The target is the putative thiol:disulfide interchange protein DsbC from Thermomonosporaceae.

Target sequence: MAELRFDELPLDLAFTETHGDGRRKVAVFGDPADPFTRELFRDILPKAGDVTVHTIPLPLETYPDADRLTRLVWGAPDRAAAWARLMAEGVEPANPPDAHAPIARLRLAAEELGVDATPTLVFPDGTMIAGALPAGELERRLAAQ

Starting minibinder sequence: MIEIIKKKLKKYFKNNPKYYKKAIKKLEEYGGNITFIVVIEIIFYVQKADKDTYFPPPTLKDLKLLKIR

All structures and changes in binding described here are computational predictions, not measurements.

Trial 1 makes the replacement L63I in the binder's fourth helix. The variant is predicted to perform far worse than the starting design, which remains the running best. Leucine lies against target T62 and Y63, whereas isoleucine reaches only T62. Binder I37 also loses target P35, and binder T59 loses target D116. The two side chains are equally large, so branching nearer the backbone probably spoils the fit.

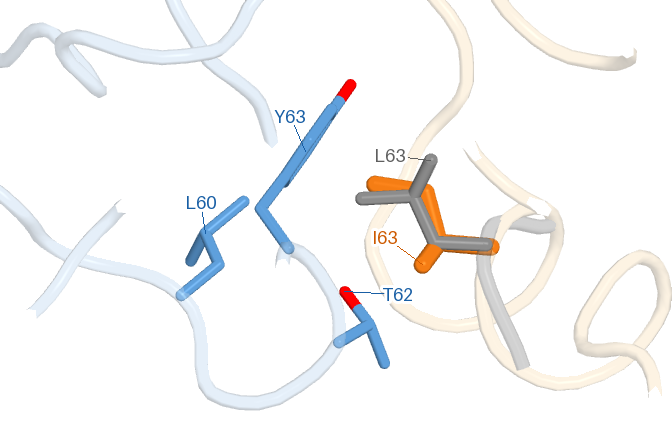
L63I beside target L60, T62 and Y63, with the old side chain in gray, the new one in orange and target residues in blue. Here and below, any dashes link polar atoms that lie close in one sampled model; some don't hold up in repeat predictions, and the text doesn't count them.

Trial 2 makes F55L in a binder loop. This variant is expected to bind more avidly than the running best, and takes its place. Neither side chain holds a steady contact with the target, and binder I37 loses target P35, so the contacts do not explain the gain.

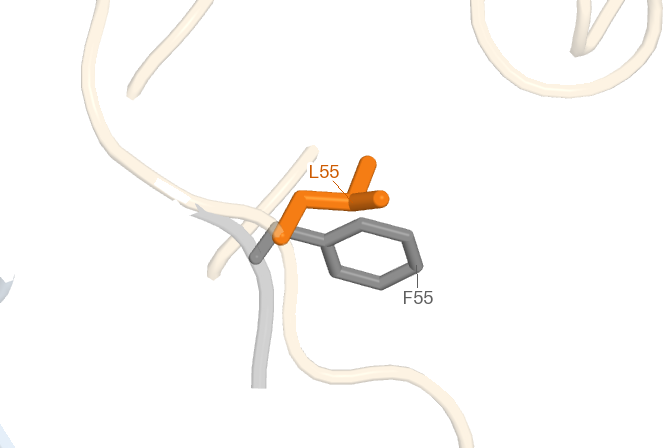
F55L, with no target residue near enough to be drawn.

Trial 3 makes P57W in the same loop. Its predicted affinity is far lower than that of the running best, and proline stays. The compact proline ring nestles among target F36, T118, A130 and G131, while the tryptophan variant cannot be placed with confidence. The large indole probably does not fit, and the loop may also miss proline's rigidity.

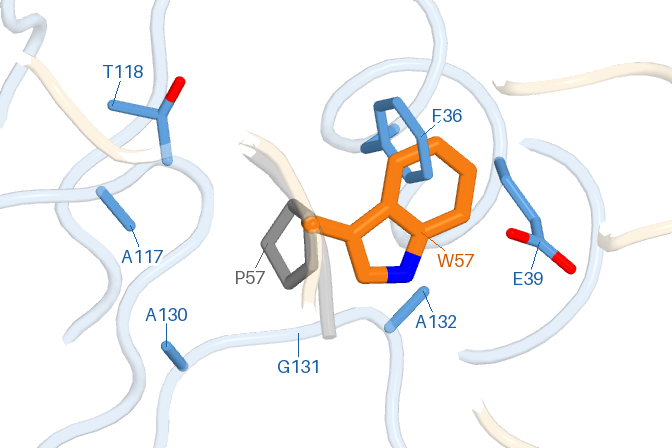
P57W laid onto the earlier design's pose, near target F36, T118, A130 and G131.

Trial 4 combines I37G in the third helix with L60F in the fourth. Against the target, the variant is modelled to perform worse than the running best, and both replacements are dropped. Glycine gives up the contact with target Y63. Phenylalanine keeps target L60 and the backbone hydrogen bond to target D116, and adds target L58, V115, A117 and T118, although binder P57 loses T118. A wider footprint thus guarantees nothing. Glycine may also weaken its helix, but the two effects are not separated here.

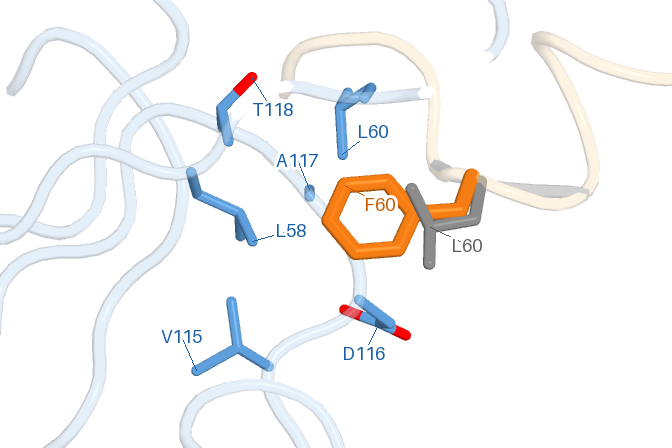
L60F among target L58, L60 and V115 to T118.

Trial 5 pairs E41D with Q47K, both in the third helix. The variant is expected to bind less avidly than the running best and is set aside. Glutamate rests on target P35, which the shorter aspartate only grazes, while lysine makes fuller contact with target F36 than glutamine does. Lost reach at binder position 41 is a plausible cost, though either replacement could be responsible.

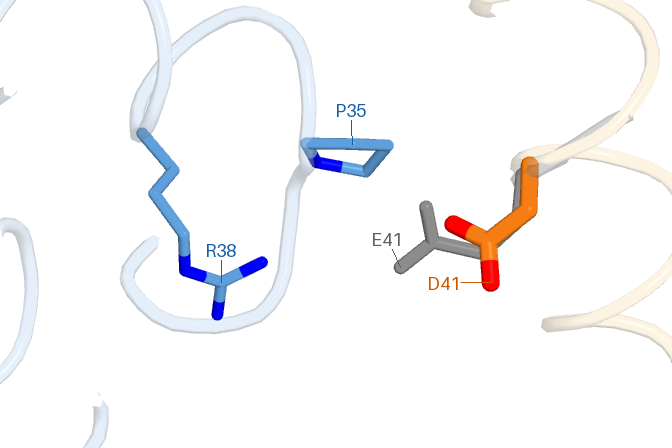
E41D beside target P35 and R38.

Trial 6 makes P57F. The computed affinity falls far below that of the running best, so proline stays again. As with tryptophan, no reliable binding position emerges. Both results suggest that the niche between target F36, T118, A130 and G131 suits a small, rigid residue and has little room for an aromatic ring.

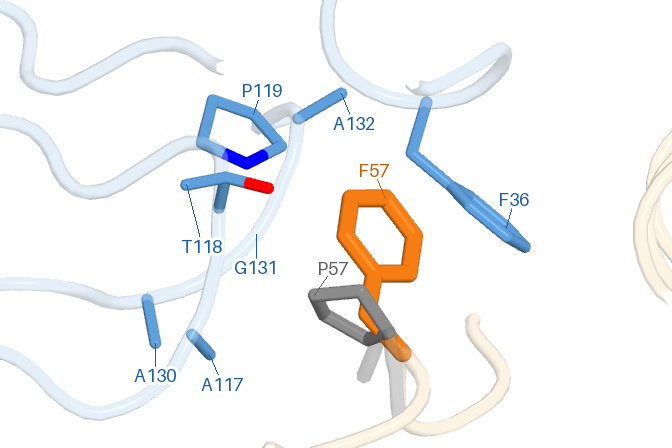
P57F near target F36, T118, P119, A130 and G131.

Trial 7 combines F44I in the third helix with L63Q and K64V in the fourth. The variant is predicted to perform far worse than the running best, and none of the three is kept. Binder position 44 retains target P35 and F36 but loses E39. Glutamine at 63 gains a hydrogen bond to target T62 but loses Y63, and position 64 only skims T62 either way. Binder I40 and I43 pick up target F36, while binder P57 loses target T118. Poorer hydrophobic coverage at 44 and 63 may outweigh the new contacts, though no single replacement can be blamed.

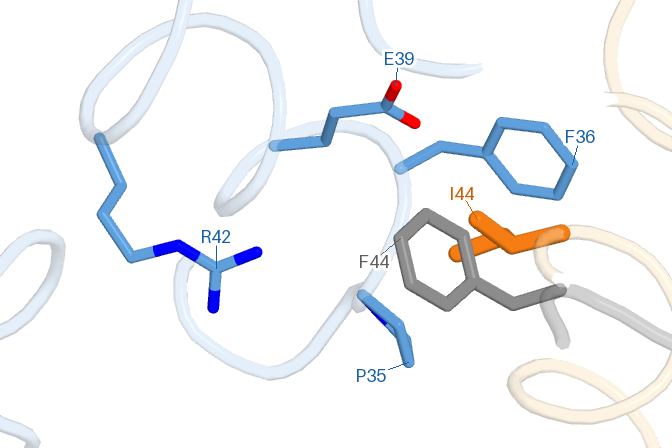
F44I beside target P35, F36, E39 and R42.

Trial 8 makes I37N. The variant is expected to bind about as well as the running best, which is retained. Isoleucine leans on target Y63, whereas asparagine only brushes Y63, P64 and D65. Firm hydrophobic contact therefore seems dispensable at this binder position.

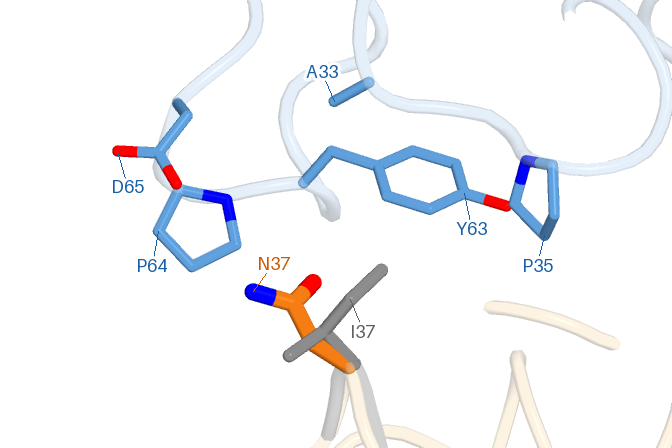
I37N near target A33, P35, Y63, P64 and D65.

Trial 9 pairs I37M with L60I. Predicted affinity is higher than that of the running best, and both replacements are carried forward. The long, flexible methionine keeps target Y63 and extends to P64. Isoleucine preserves leucine's contacts with target L60 and D116, including the backbone hydrogen bond. The added reach may help, but so might a subtler change of fit at binder position 60.

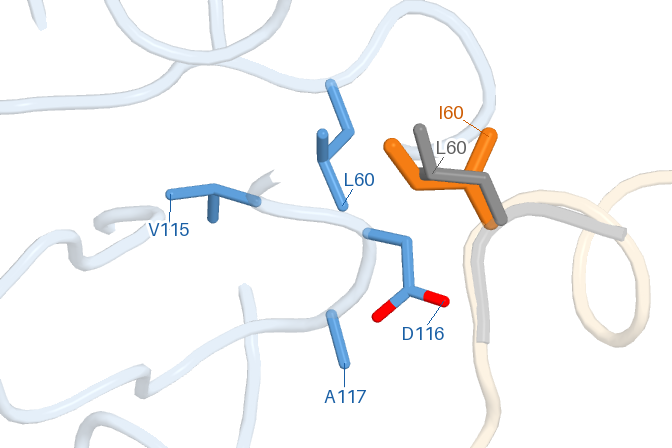
L60I beside target L60, V115, D116 and A117.

Trial 10 combines Y45E in the third helix with Y54L and P56I in the following loop. Against the target, the variant is modelled to perform better, and it becomes the running best. Binder position 45 has no lasting target contact before or after. Position 54 keeps target G131 and trades P134 for L133, and isoleucine at 56 lightly touches target F36. Unedited residues respond too: binder K48 gains a salt bridge to target D43, and binder L55 settles against target F36 and E39. The benefit may come from a better seating of the helix and loop, and the credit belongs to the three replacements as a group.

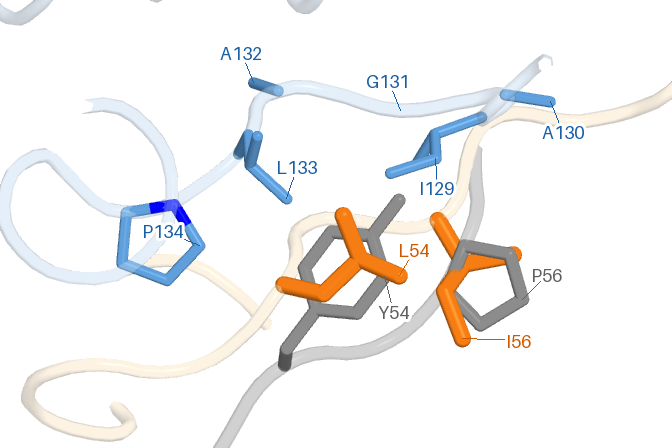
Y54L and P56I beside target residues I129 to P134.

Trial 11 pairs E41Q with F44P. The variant is expected to bind less avidly than the running best and is discarded. Neutral glutamine keeps target P35 but loses glutamate's salt bridge to target R38. Proline holds only target F36, where phenylalanine also covers P35 and E39, and it tends to distort helices. Despite some new packing elsewhere, binder M37, K48 and K67 lose target P64, D43 and T62 respectively, and binder E45 approaches the like-charged target E39. The disturbance appears to spread across the interface.

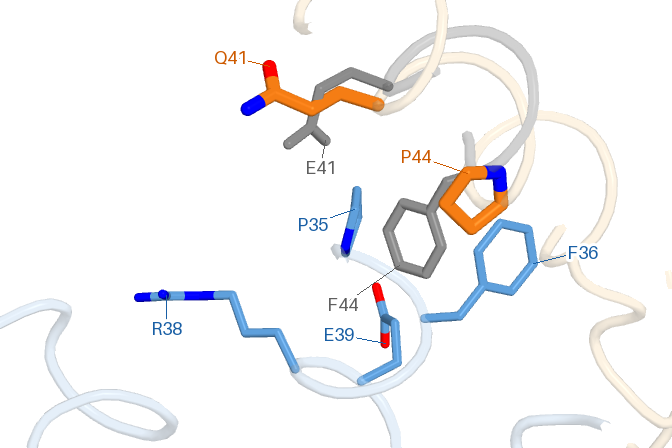
F44P and E41Q beside target P35, F36, R38 and E39.

Trial 12 makes L54Q. Its computed affinity is about the same as that of the running best, and leucine stays. Glutamine keeps target L133 and exchanges the packing against G131 for a hydrogen bond to the backbone of target A130. A polar contact seems able to stand in for a nonpolar one here.

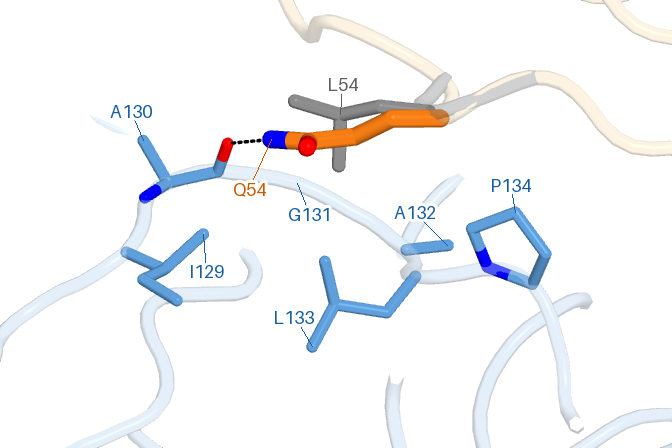
L54Q beside target residues I129 to P134.

Trial 13 makes I60F. The variant is predicted to perform on par with the running best and is not adopted. The ring again adds target L58, V115, A117 and T118, and the backbone hydrogen bond survives, while binder T59 loses target D116. Since phenylalanine is tolerated alone, I37G becomes the likelier cause of the loss in trial 4, although the surrounding sequence differs.

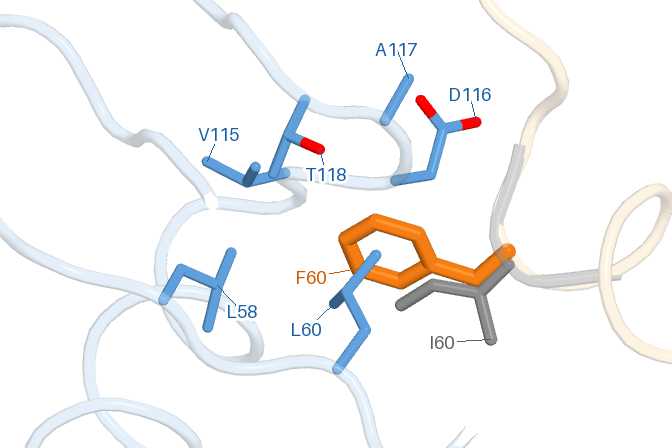
I60F among target L58, L60 and V115 to T118.

Trial 14 makes L55I. The variant is expected to bind about as well as the running best, which keeps its leucine. Both isomers lie against target F36, E39 and A132 and form a backbone hydrogen bond with A132, which probably explains the tie. Binder L54 gains target I129 without evident benefit.

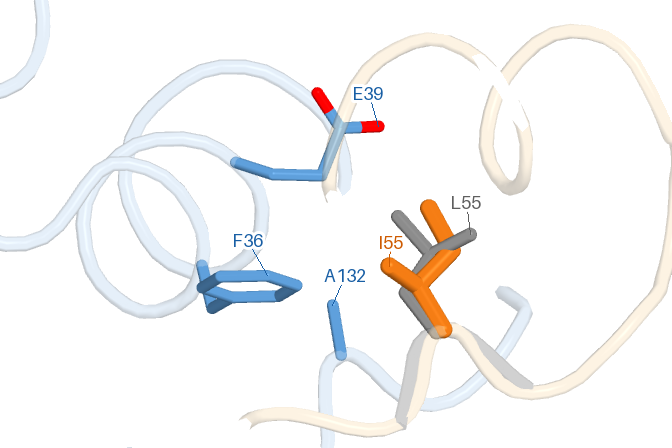
L55I beside target F36, E39 and A132.

Trial 15 pairs Q47H with K64T. Predicted affinity roughly matches that of the running best, and neither replacement is kept. Histidine rests on target F36, which glutamine hardly reaches, while threonine, like lysine, only skims target T62. Binder L54 again gains target I129. Both edited positions appear peripheral.

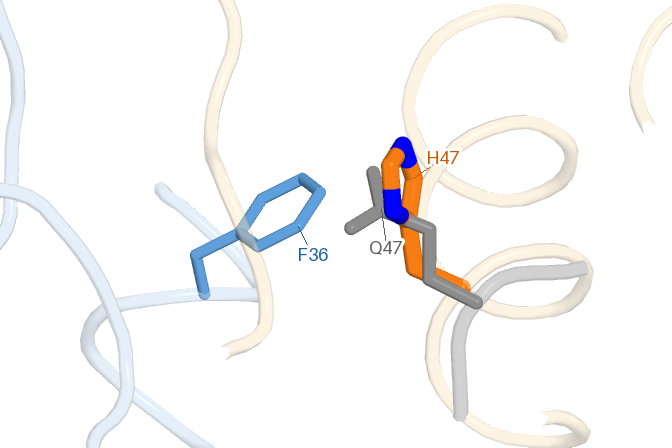
Q47H beside target F36.

Trial 16 makes L55F, restoring the starting residue. The variant is modelled to perform worse than the running best, so leucine stays. Phenylalanine keeps leucine's contacts and adds target I44, and binder L54 gains target P134. However, binder K48 no longer packs against target E39, and binder K67 loses target T62. The larger ring may nudge the binder out of its preferred seat, and the preference for leucine agrees with trial 2.

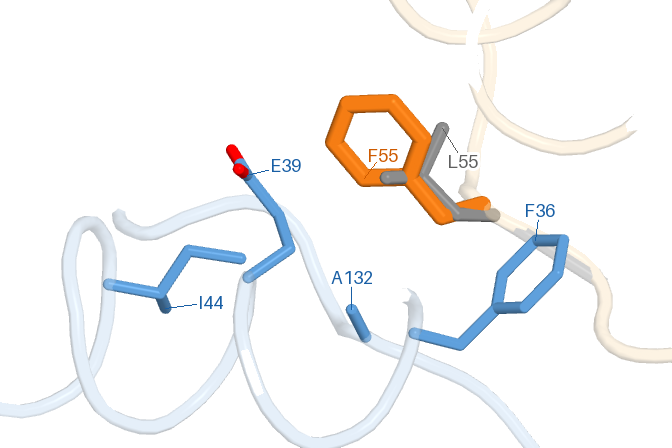
L55F beside target F36, E39, I44 and A132.

The overall best is the design from trial 10. It carries I37M, Y45E, Y54L, F55L, P56I and L60I, has a confidently modelled interface, and is predicted to perform far better than the starting design.

Final sequence: MIEIIKKKLKKYFKNNPKYYKKAIKKLEEYGGNITFMVVIEIIFEVQKADKDTLLIPPTIKDLKLLKIR

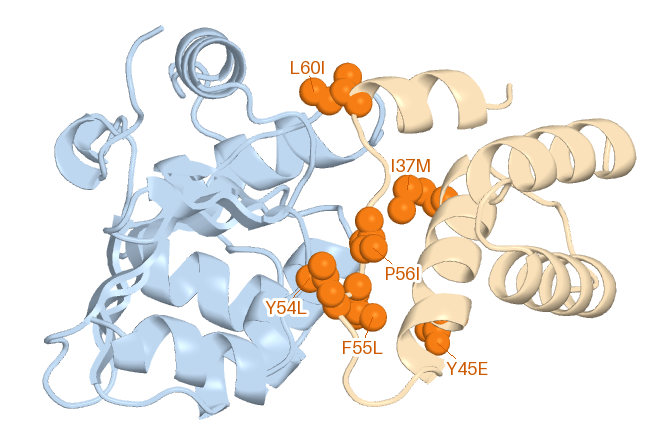
The final complex, with the target in pale blue, the binder in pale orange and side chains that differ from the start as orange spheres.

The predictions favor a binder that covers three neighboring parts of this target. On the target helix, binder F44 spreads an aromatic ring over target P35, F36 and E39, supported by the hydrophobic binder I40. Complementary charges flank it, with binder E41 meeting target R38 and binder K48 meeting target E39 and D43. The evidence for keeping E41 and F44 comes from combined replacements.

Between target F36 and the stretch from A130 to L133, the predictions favor proline at binder position 57 and an aliphatic leucine or isoleucine at 55, with a backbone hydrogen bond to target A132. Binder position 54 accepts leucine or glutamine.

At the target loops bearing T62, Y63 and D116, they favor leucine at binder position 63, alongside the aromatic binder F36. Binder position 60 takes hydrophobic side chains of several shapes, all keeping the backbone hydrogen bond to target D116, and the best design pairs isoleucine there with methionine at 37.

The predictions argue against aromatic rings at binder positions 55 and 57 and against isoleucine at 63. Less directly, they also disfavor glycine at 37, aspartate or glutamine at 41, isoleucine or proline at 44, and glutamine at 63. Preserving the fit of the central residues appears to matter more than adding contacts.